A minibinder against a Streptomyces LexA family protein

A tyrosine sits on a loop of this target, a LexA family protein from Streptomyces, with an arginine beside it. The site also takes in a helix bearing histidine, tyrosine and arginine, a short polar loop, and a neighboring valine and lysine. All structures and binding effects here are computed, and none has been measured.

The target sequence is MVRSKHDYLTANQQQLLRGIRQWIAEHGEAPTVKELTECGPLNSQSSVHYQLRELEAKGAIVRERYTARGIRLR

The starting binder, a helical protein of 89 residues, is SSIEEIEEYVNEIAEGFKNLMNNGNASKKEAKQFLAVIEDEREYAEEELEELEAEEEANEEEKELKRKMIKEFEEFIEQLKKKIKKLEQ

The predicted pose of the binder on its target:
């Protein structure tokens, strides 16, 4: 019955999600938008913001509002 | 969340706004995408403020911080809409 939400992710979204997982594994905390922008593949903070919104809407992440390190893995 | 955490959160969004507005090559698509981000954040903040205003014991400092956030996001939204309109010309 259950389809993985990841089946609907674009290539950039999949890569961003992998980057988030890797950052948390290495640092023990969520990355900021600036840190994700510096890691790639997206070129700008506004693009990272948008893709995080899309990942959240697709259920790939959860975000705590009002914290810069609010990205949480499901 | 501490006031400091909320301020850092808002500053991160403001930084994205500044970078987009200062980028002479930013596309209409990029501006519309970021507009959607800010509109979502404004809506969340407004919903939370409404809940806080309904609570008798809600912290006045927290309410004021959210009002300030909402005003700042509304200013970003206004400027983004103007930028999109110019890019459509």
């Amino acid at each position: 019955m259950v389809r993985s939400k990841h089946d609907y992710l674009t290539a950039n979204q999949q890569q961003l999600l992998r980057g988030i997982r890797q950052w948390i594994a290495e640092h023990g905390e969520a990355p900021t938008v600036k840190e994700l922008t510096e890691c790639g593949p997206l070129n700008s903070q506004s693009s990272v913001h948008y893709q995080l919104r899309e990942l959240e809407a697709k259920g790939a992440i959860v975000r705590e509002r009002y914290t810069a390190r609010g990205i949480r893995l499901r | 969340s501490s006031i400091e955490e909320i301020e850092e959160y808002v500053n991160e969004i403001a930084e994205g706004f500044k970078n987009l507005m200062n980028n002479g090559n930013a596309s209409k698509k990029e501006a519309k995408q970021f507009l959607a981000v800010i509109e979502d954040e404004r809506e969340y903040a407004e919903e939370e403020l409404e809940e806080l205003e309904a609570e008798e014991e809600a912290n006045e400092e927290e309410k004021e911080l959210k009002r300030k956030m909402i005003k700042e996001f509304e200013e970003f939204i206004e400027q983004l809409k103007k930028k999109i309109k110019k890019l459509e010309q």

Each mutant is made from the current lead, initially this starting binder, and compared with it. Mutations always refer to the binder.

In the binder's first helix, Glu12 hydrogen-bonds with the target's Val33 and His49, and Leu20 rests on its Ser46. Could E12D with L20R boost affinity? No, predicted binding falls sharply, and no reliable pose emerges. Aspartate may be too short to reach the Val33 backbone, or arginine may crowd Ser46.

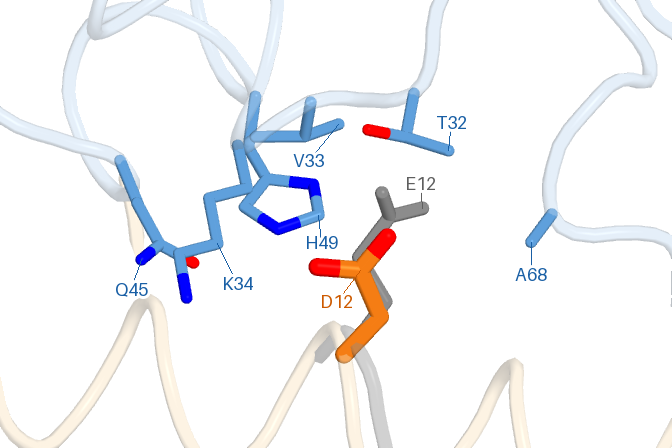
E12D on the earlier design's pose near target Val33 and His49, with the old side chain gray, the new one orange and target residues blue. Each close-up shows one of several predicted models, with close polar atoms joined by dashes; the description keeps to bonds found in a majority of the models.

Ile13 grazes the target's His49, while Asp40, in the second helix, forms a salt bridge with its Arg53. Would I13E with D40N be a step backward? Yes, a large one in the prediction, with no dependable complex. Asparagine gives up the charge that pairs with arginine, and glutamate may disturb hydrophobic packing at position 13.

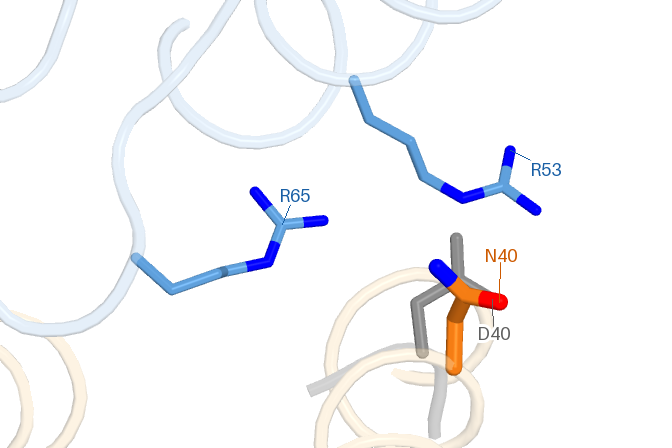
D40N on the earlier design's pose, beside target Arg53 and Arg65.

Glu12 also packs against the target's Val33, and second-helix Gln33 lies on its Tyr50. Does E12M with Q33E undermine the current lead? No, predicted binding keeps pace, though the lead stays unchanged. Met12 lies against target Val33, His49 and Ala68, Glu33 still meets Tyr50, and binder Glu15 gains a hydrogen bond to target Gln45. Nonpolar packing may compensate for the hydrogen bonds lost at position 12.

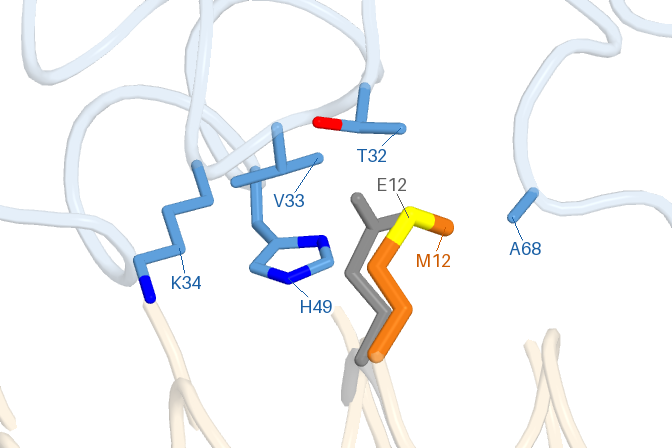
E12M among target Val33, His49 and Ala68.

First-helix Ile6 leans on the target's Tyr66, and Glu12 on its Val33. Is it true that I6T with E12F would impair recognition? True, and severely in the model, which finds no convincing pose. A rigid ring may not fit where flexible methionine does, though threonine also offers Tyr66 less hydrophobic surface.

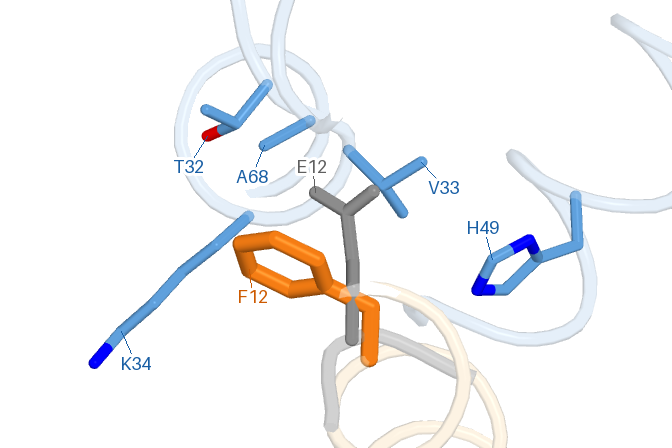
E12F near target Val33, His49 and Ala68.

First-helix Tyr9 covers the target's Tyr66 and Thr67, and Gln33 touches its Tyr50. Could Y9F with Q33E strengthen binding? No, binding likely stays level, and neither mutation is kept. Phe9 holds Tyr66 but loses Thr67, while Glu33 stays on Tyr50. The hydroxyl at position 9 appears dispensable.

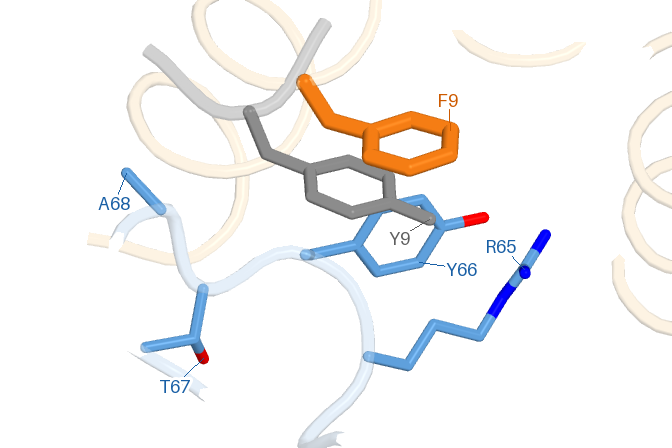
Y9F beside target Tyr66 and Thr67.

In the second helix, Ala36 brushes the target's Arg53, and Glu41 pairs with its Arg65. Would A36Y with E41A set the binder back? No, the prediction is more like standing still, so the lead remains. Tyr36 packs against target Tyr50 and Arg53. Ala41 makes no lasting contact, but binder Asp40 picks up a salt bridge to Arg65, perhaps offsetting the loss.

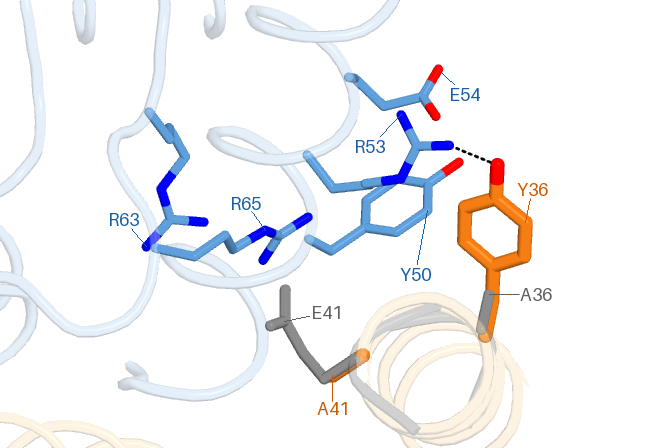
A36Y and E41A with target Tyr50, Arg53 and Arg65.

Gln33 rests on the target's Tyr50, and Glu48, farther along the second helix, packs against and hydrogen-bonds to its Tyr66. Does Q33N with E48D undermine those strengths? No, it builds on them: predicted binding improves, and this mutant becomes the current lead. Asn33 and Asp48 keep the same contacts, which leaves the gain unexplained. Shorter side chains may give up less freedom on binding.

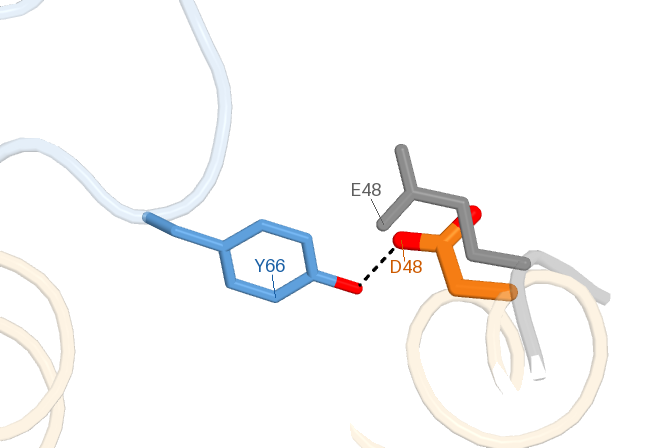
E48D beside target Tyr66.

In this lead, terminal Ser1 hydrogen-bonds to the target's Thr67, and first-helix Gly16 only skims its Gln45 and Ser46. Would S1P with G16A impair recognition? Yes, the computed loss is large, with no trustworthy pose. Proline lacks serine's hydroxyl, which may matter, but this pair cannot separate the two mutations.

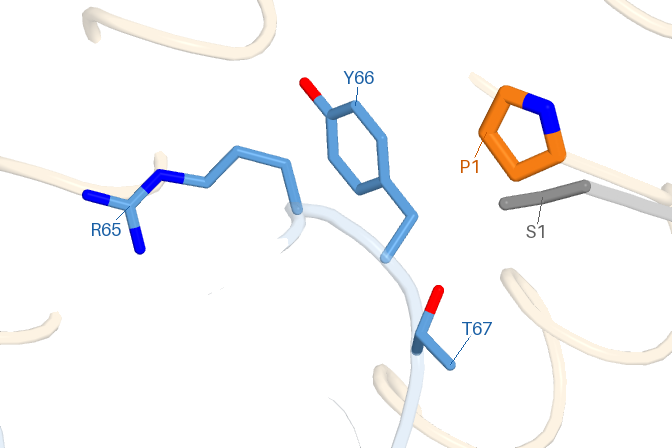
S1P on the earlier design's pose, near target Tyr66 and Thr67.

First-helix Glu8 sits against the target's Ala68, and Ile13 just reaches its His49. Could E8K with I13T raise affinity? No, it likely lowers it greatly, and the binder finds no settled position. Lysine may be repelled by the target's nearby Arg69, while threonine could weaken the helix or its packing.

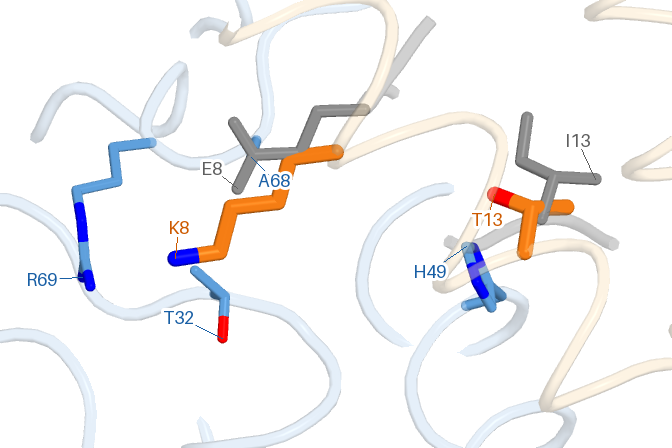
E8K and I13T with target His49, Ala68 and Arg69.

Tyr9 lies on the target's Tyr66, and Asp40 pairs with its Arg53. Would Y9L with D40E be a step backward? Yes, predicted binding worsens greatly, leaving no credible complex. Since phenylalanine is tolerated at position 9, leucine may lack a needed ring. Alternatively, the longer glutamate may misplace the charge.

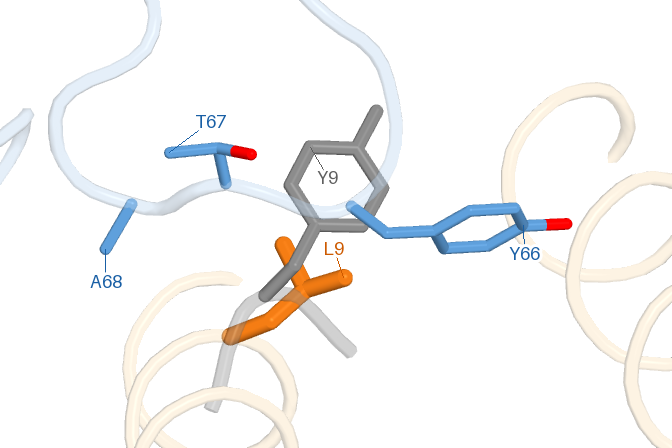
Y9L near target Tyr66, Thr67 and Ala68.

Glu12 accepts a hydrogen bond from the target's Val33 backbone, and first-helix Asn19 grazes its Gln45. Does E12K with N19Q undermine the current lead? Yes, heavily in the model, which cannot place the binder reliably. Lysine cannot accept that bond and, unlike methionine, brings positive charge near target Lys34 and Arg69, a plausible cause.

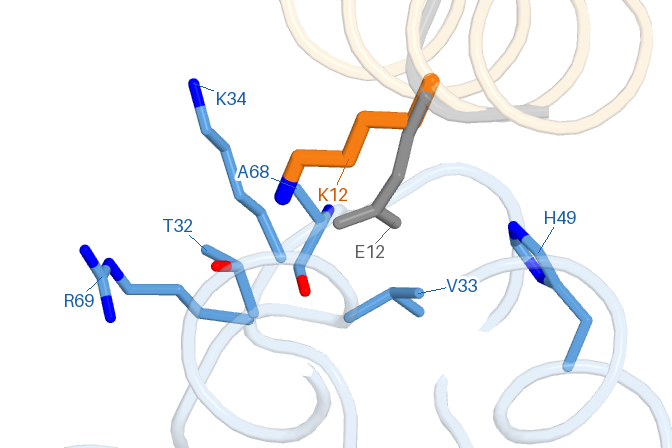
E12K on the earlier design's pose, near target Val33, Lys34 and Arg69.

Second-helix Phe34 packs against the target's Ser46 and His49, while Glu41 now only brushes its Arg65. Is it true that F34D with E41I would harm recognition? True, predicted recognition is much poorer. Asp34 hydrogen-bonds to Ser46 but leaves His49, and Ile41 has no stable partner. Binder Leu20 and Val37 also lose their contacts with target Ser46 and Tyr50, respectively, suggesting that the ring supports a wider hydrophobic patch.

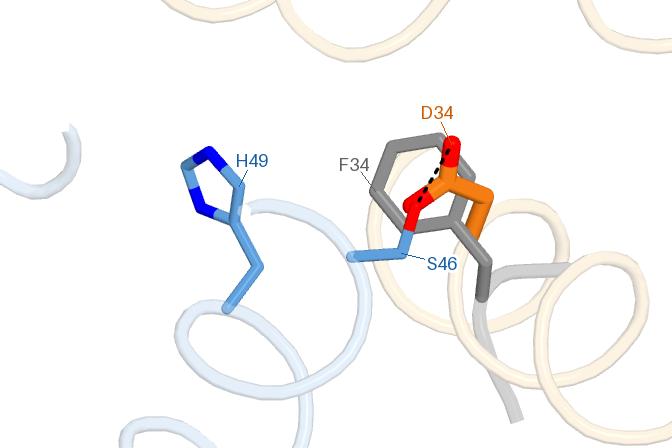
F34D beside target Ser46 and His49.

Glu8 touches the target's Ala68, and Gly16 lies just off its Gln45 and Ser46. Could E8M with G16H tighten binding? No, it likely weakens it greatly, and no pose is well supported. Histidine may be too bulky for the gap over glycine, though losing the charge at position 8 could also matter.

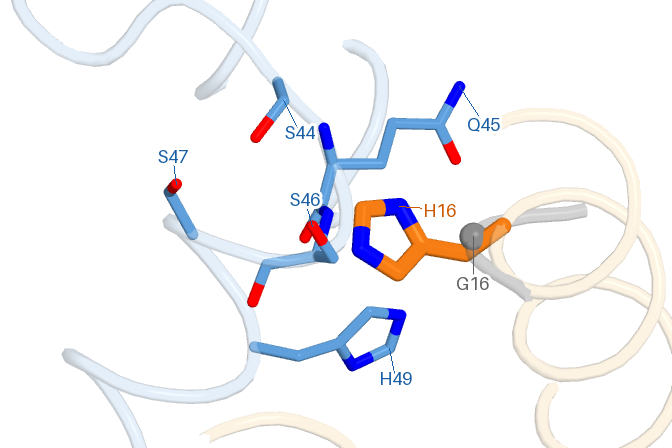
G16H on the earlier design's pose, near target Gln45 and Ser46.

Gly16 and Asn19, a helical turn apart, make only glancing contact with the target's Gln45. Would G16A with N19E set the binder back? No, it is a predicted step forward and becomes the current lead. Ala16 packs on Gln45, while Glu19 lies against target Ser44 and Gln45 and hydrogen-bonds to the latter's backbone. Binder Glu15 gains a salt bridge to target Lys34. Alanine probably fills a small gap and steadies the helix, while glutamate adds reach. This also makes S1P the likelier cause of the earlier loss alongside G16A.

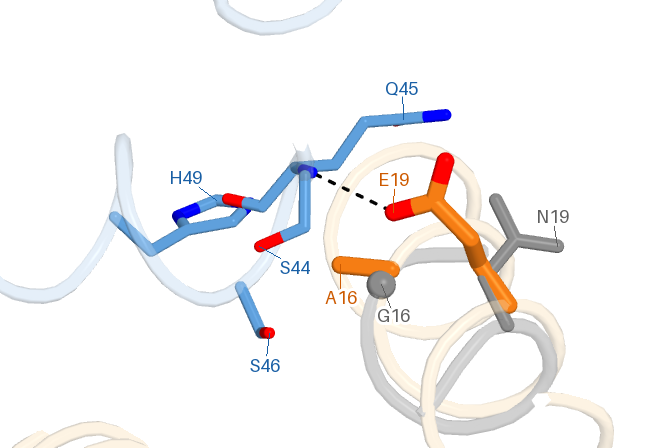
G16A and N19E with target Ser44, Gln45 and Ser46.

Ile6 now scarcely meets the target's Tyr66, and Glu41 has no steady partner. Does I6L with E41K undermine the current lead? Yes, predicted binding drops steeply. The binder adopts a different pose, with Leu6 on target Ser46 and Lys41 grazing target Val33 and Gln45. Repulsion between lysine and the target's Arg65 may disfavor the original arrangement.

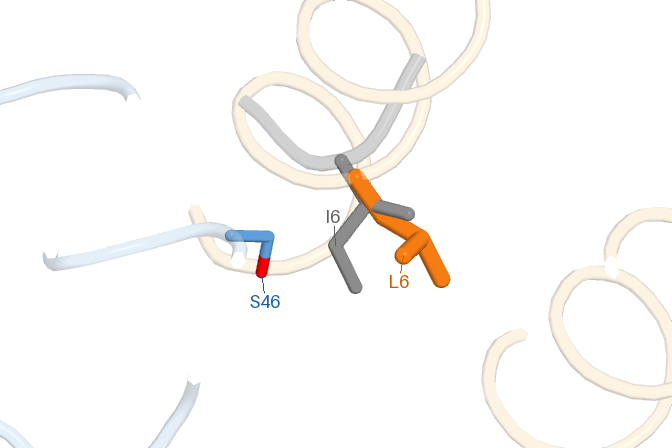
I6L near target Ser46, with the old binder laid onto the new pose.

Ala16 nestles against the target's Gln45, and Asn33 against its Tyr50. Would A16Y with N33Y impair recognition? Yes, by a wide margin in the prediction. Tyr16 hydrogen-bonds to target Ser46, and Tyr33 spreads over target Ser46, Ser47 and Tyr50. However, binder Glu8 loses target Ala68, and Glu12 loses target Val33. The rings probably lever the first helix out of place.

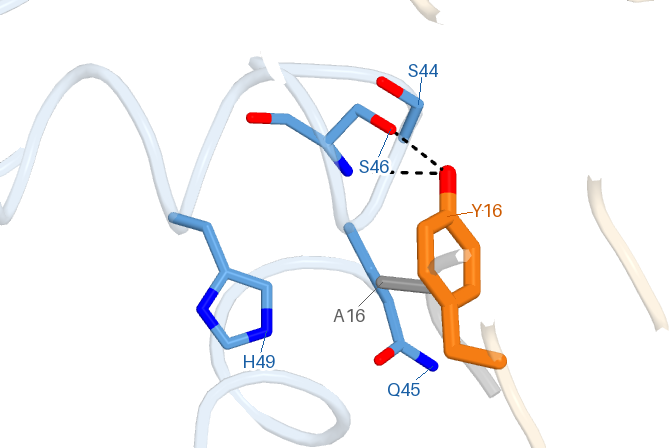
A16Y beside target Gln45 and Ser46.

Leu20 rests on the target's Ser46, and second-helix Glu30 skims its Ser47. Could L20M with E30R boost affinity? No, it likely reduces it sharply. The pose shifts, neither new residue holds a contact, and binder Glu15 loses target Lys34 and Gln45. Leucine's branched shape may seat better here, or arginine may suit this positively charged surface poorly.

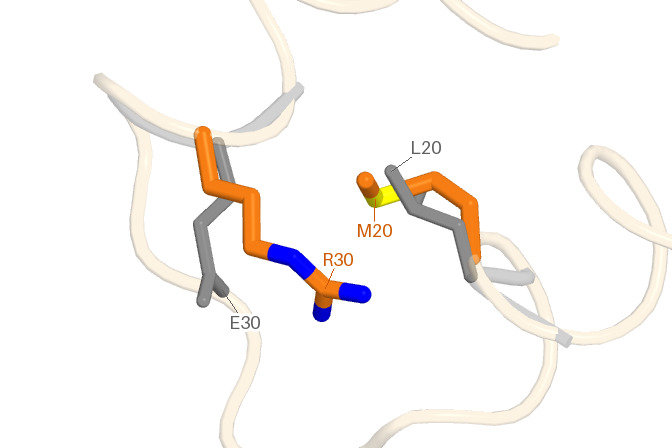
L20M and E30R, with the old binder laid onto the new pose and no target residue close enough to draw.

The best design carries G16A, N19E, Q33N and E48D, and is predicted to bind far better than the starting binder. Its sequence is SSIEEIEEYVNEIAEAFKELMNNGNASKKEAKNFLAVIEDEREYAEEDLEELEAEEEANEEEKELKRKMIKEFEEFIEQLKKKIKKLEQ

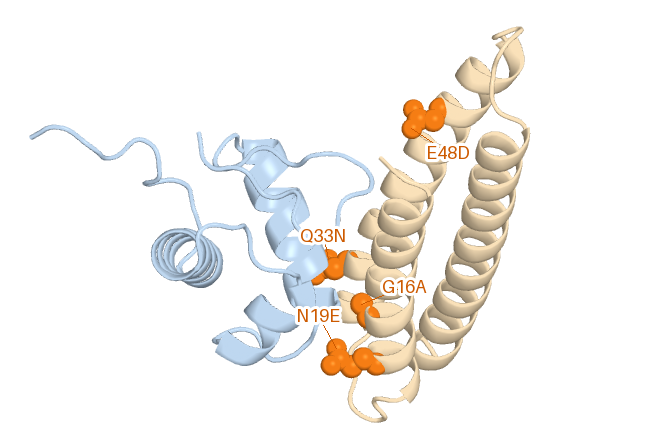
The final complex, with the target pale blue, the binder pale orange and side chains that differ from the start as orange spheres.

Because the mutations come in pairs, preferences at single positions remain inferences. The predictions favor surrounding the target's Tyr66 with an aromatic ring at binder position 9 and aspartate at 48, supported by binder Met69. Along the target's helix, they favor hydrophobic Leu20, Phe34 and Val37 from the binder, compact Asn33 against target Tyr50, and Asp40 paired with target Arg53. Binder position 12 suits glutamate or methionine against target Val33. Near the target's Gln45 and Lys34, the preferred binder residues are a small alanine at 16 and glutamates at 15 and 19.

The predictions argue against adding positive charge opposite this already basic surface, placing bulky rings at binder positions 12 and 16, and trading hydrophobic side chains at 13, 20 or 34 for polar ones. Extra local contacts appear to be of little value when they displace the rest of the interface.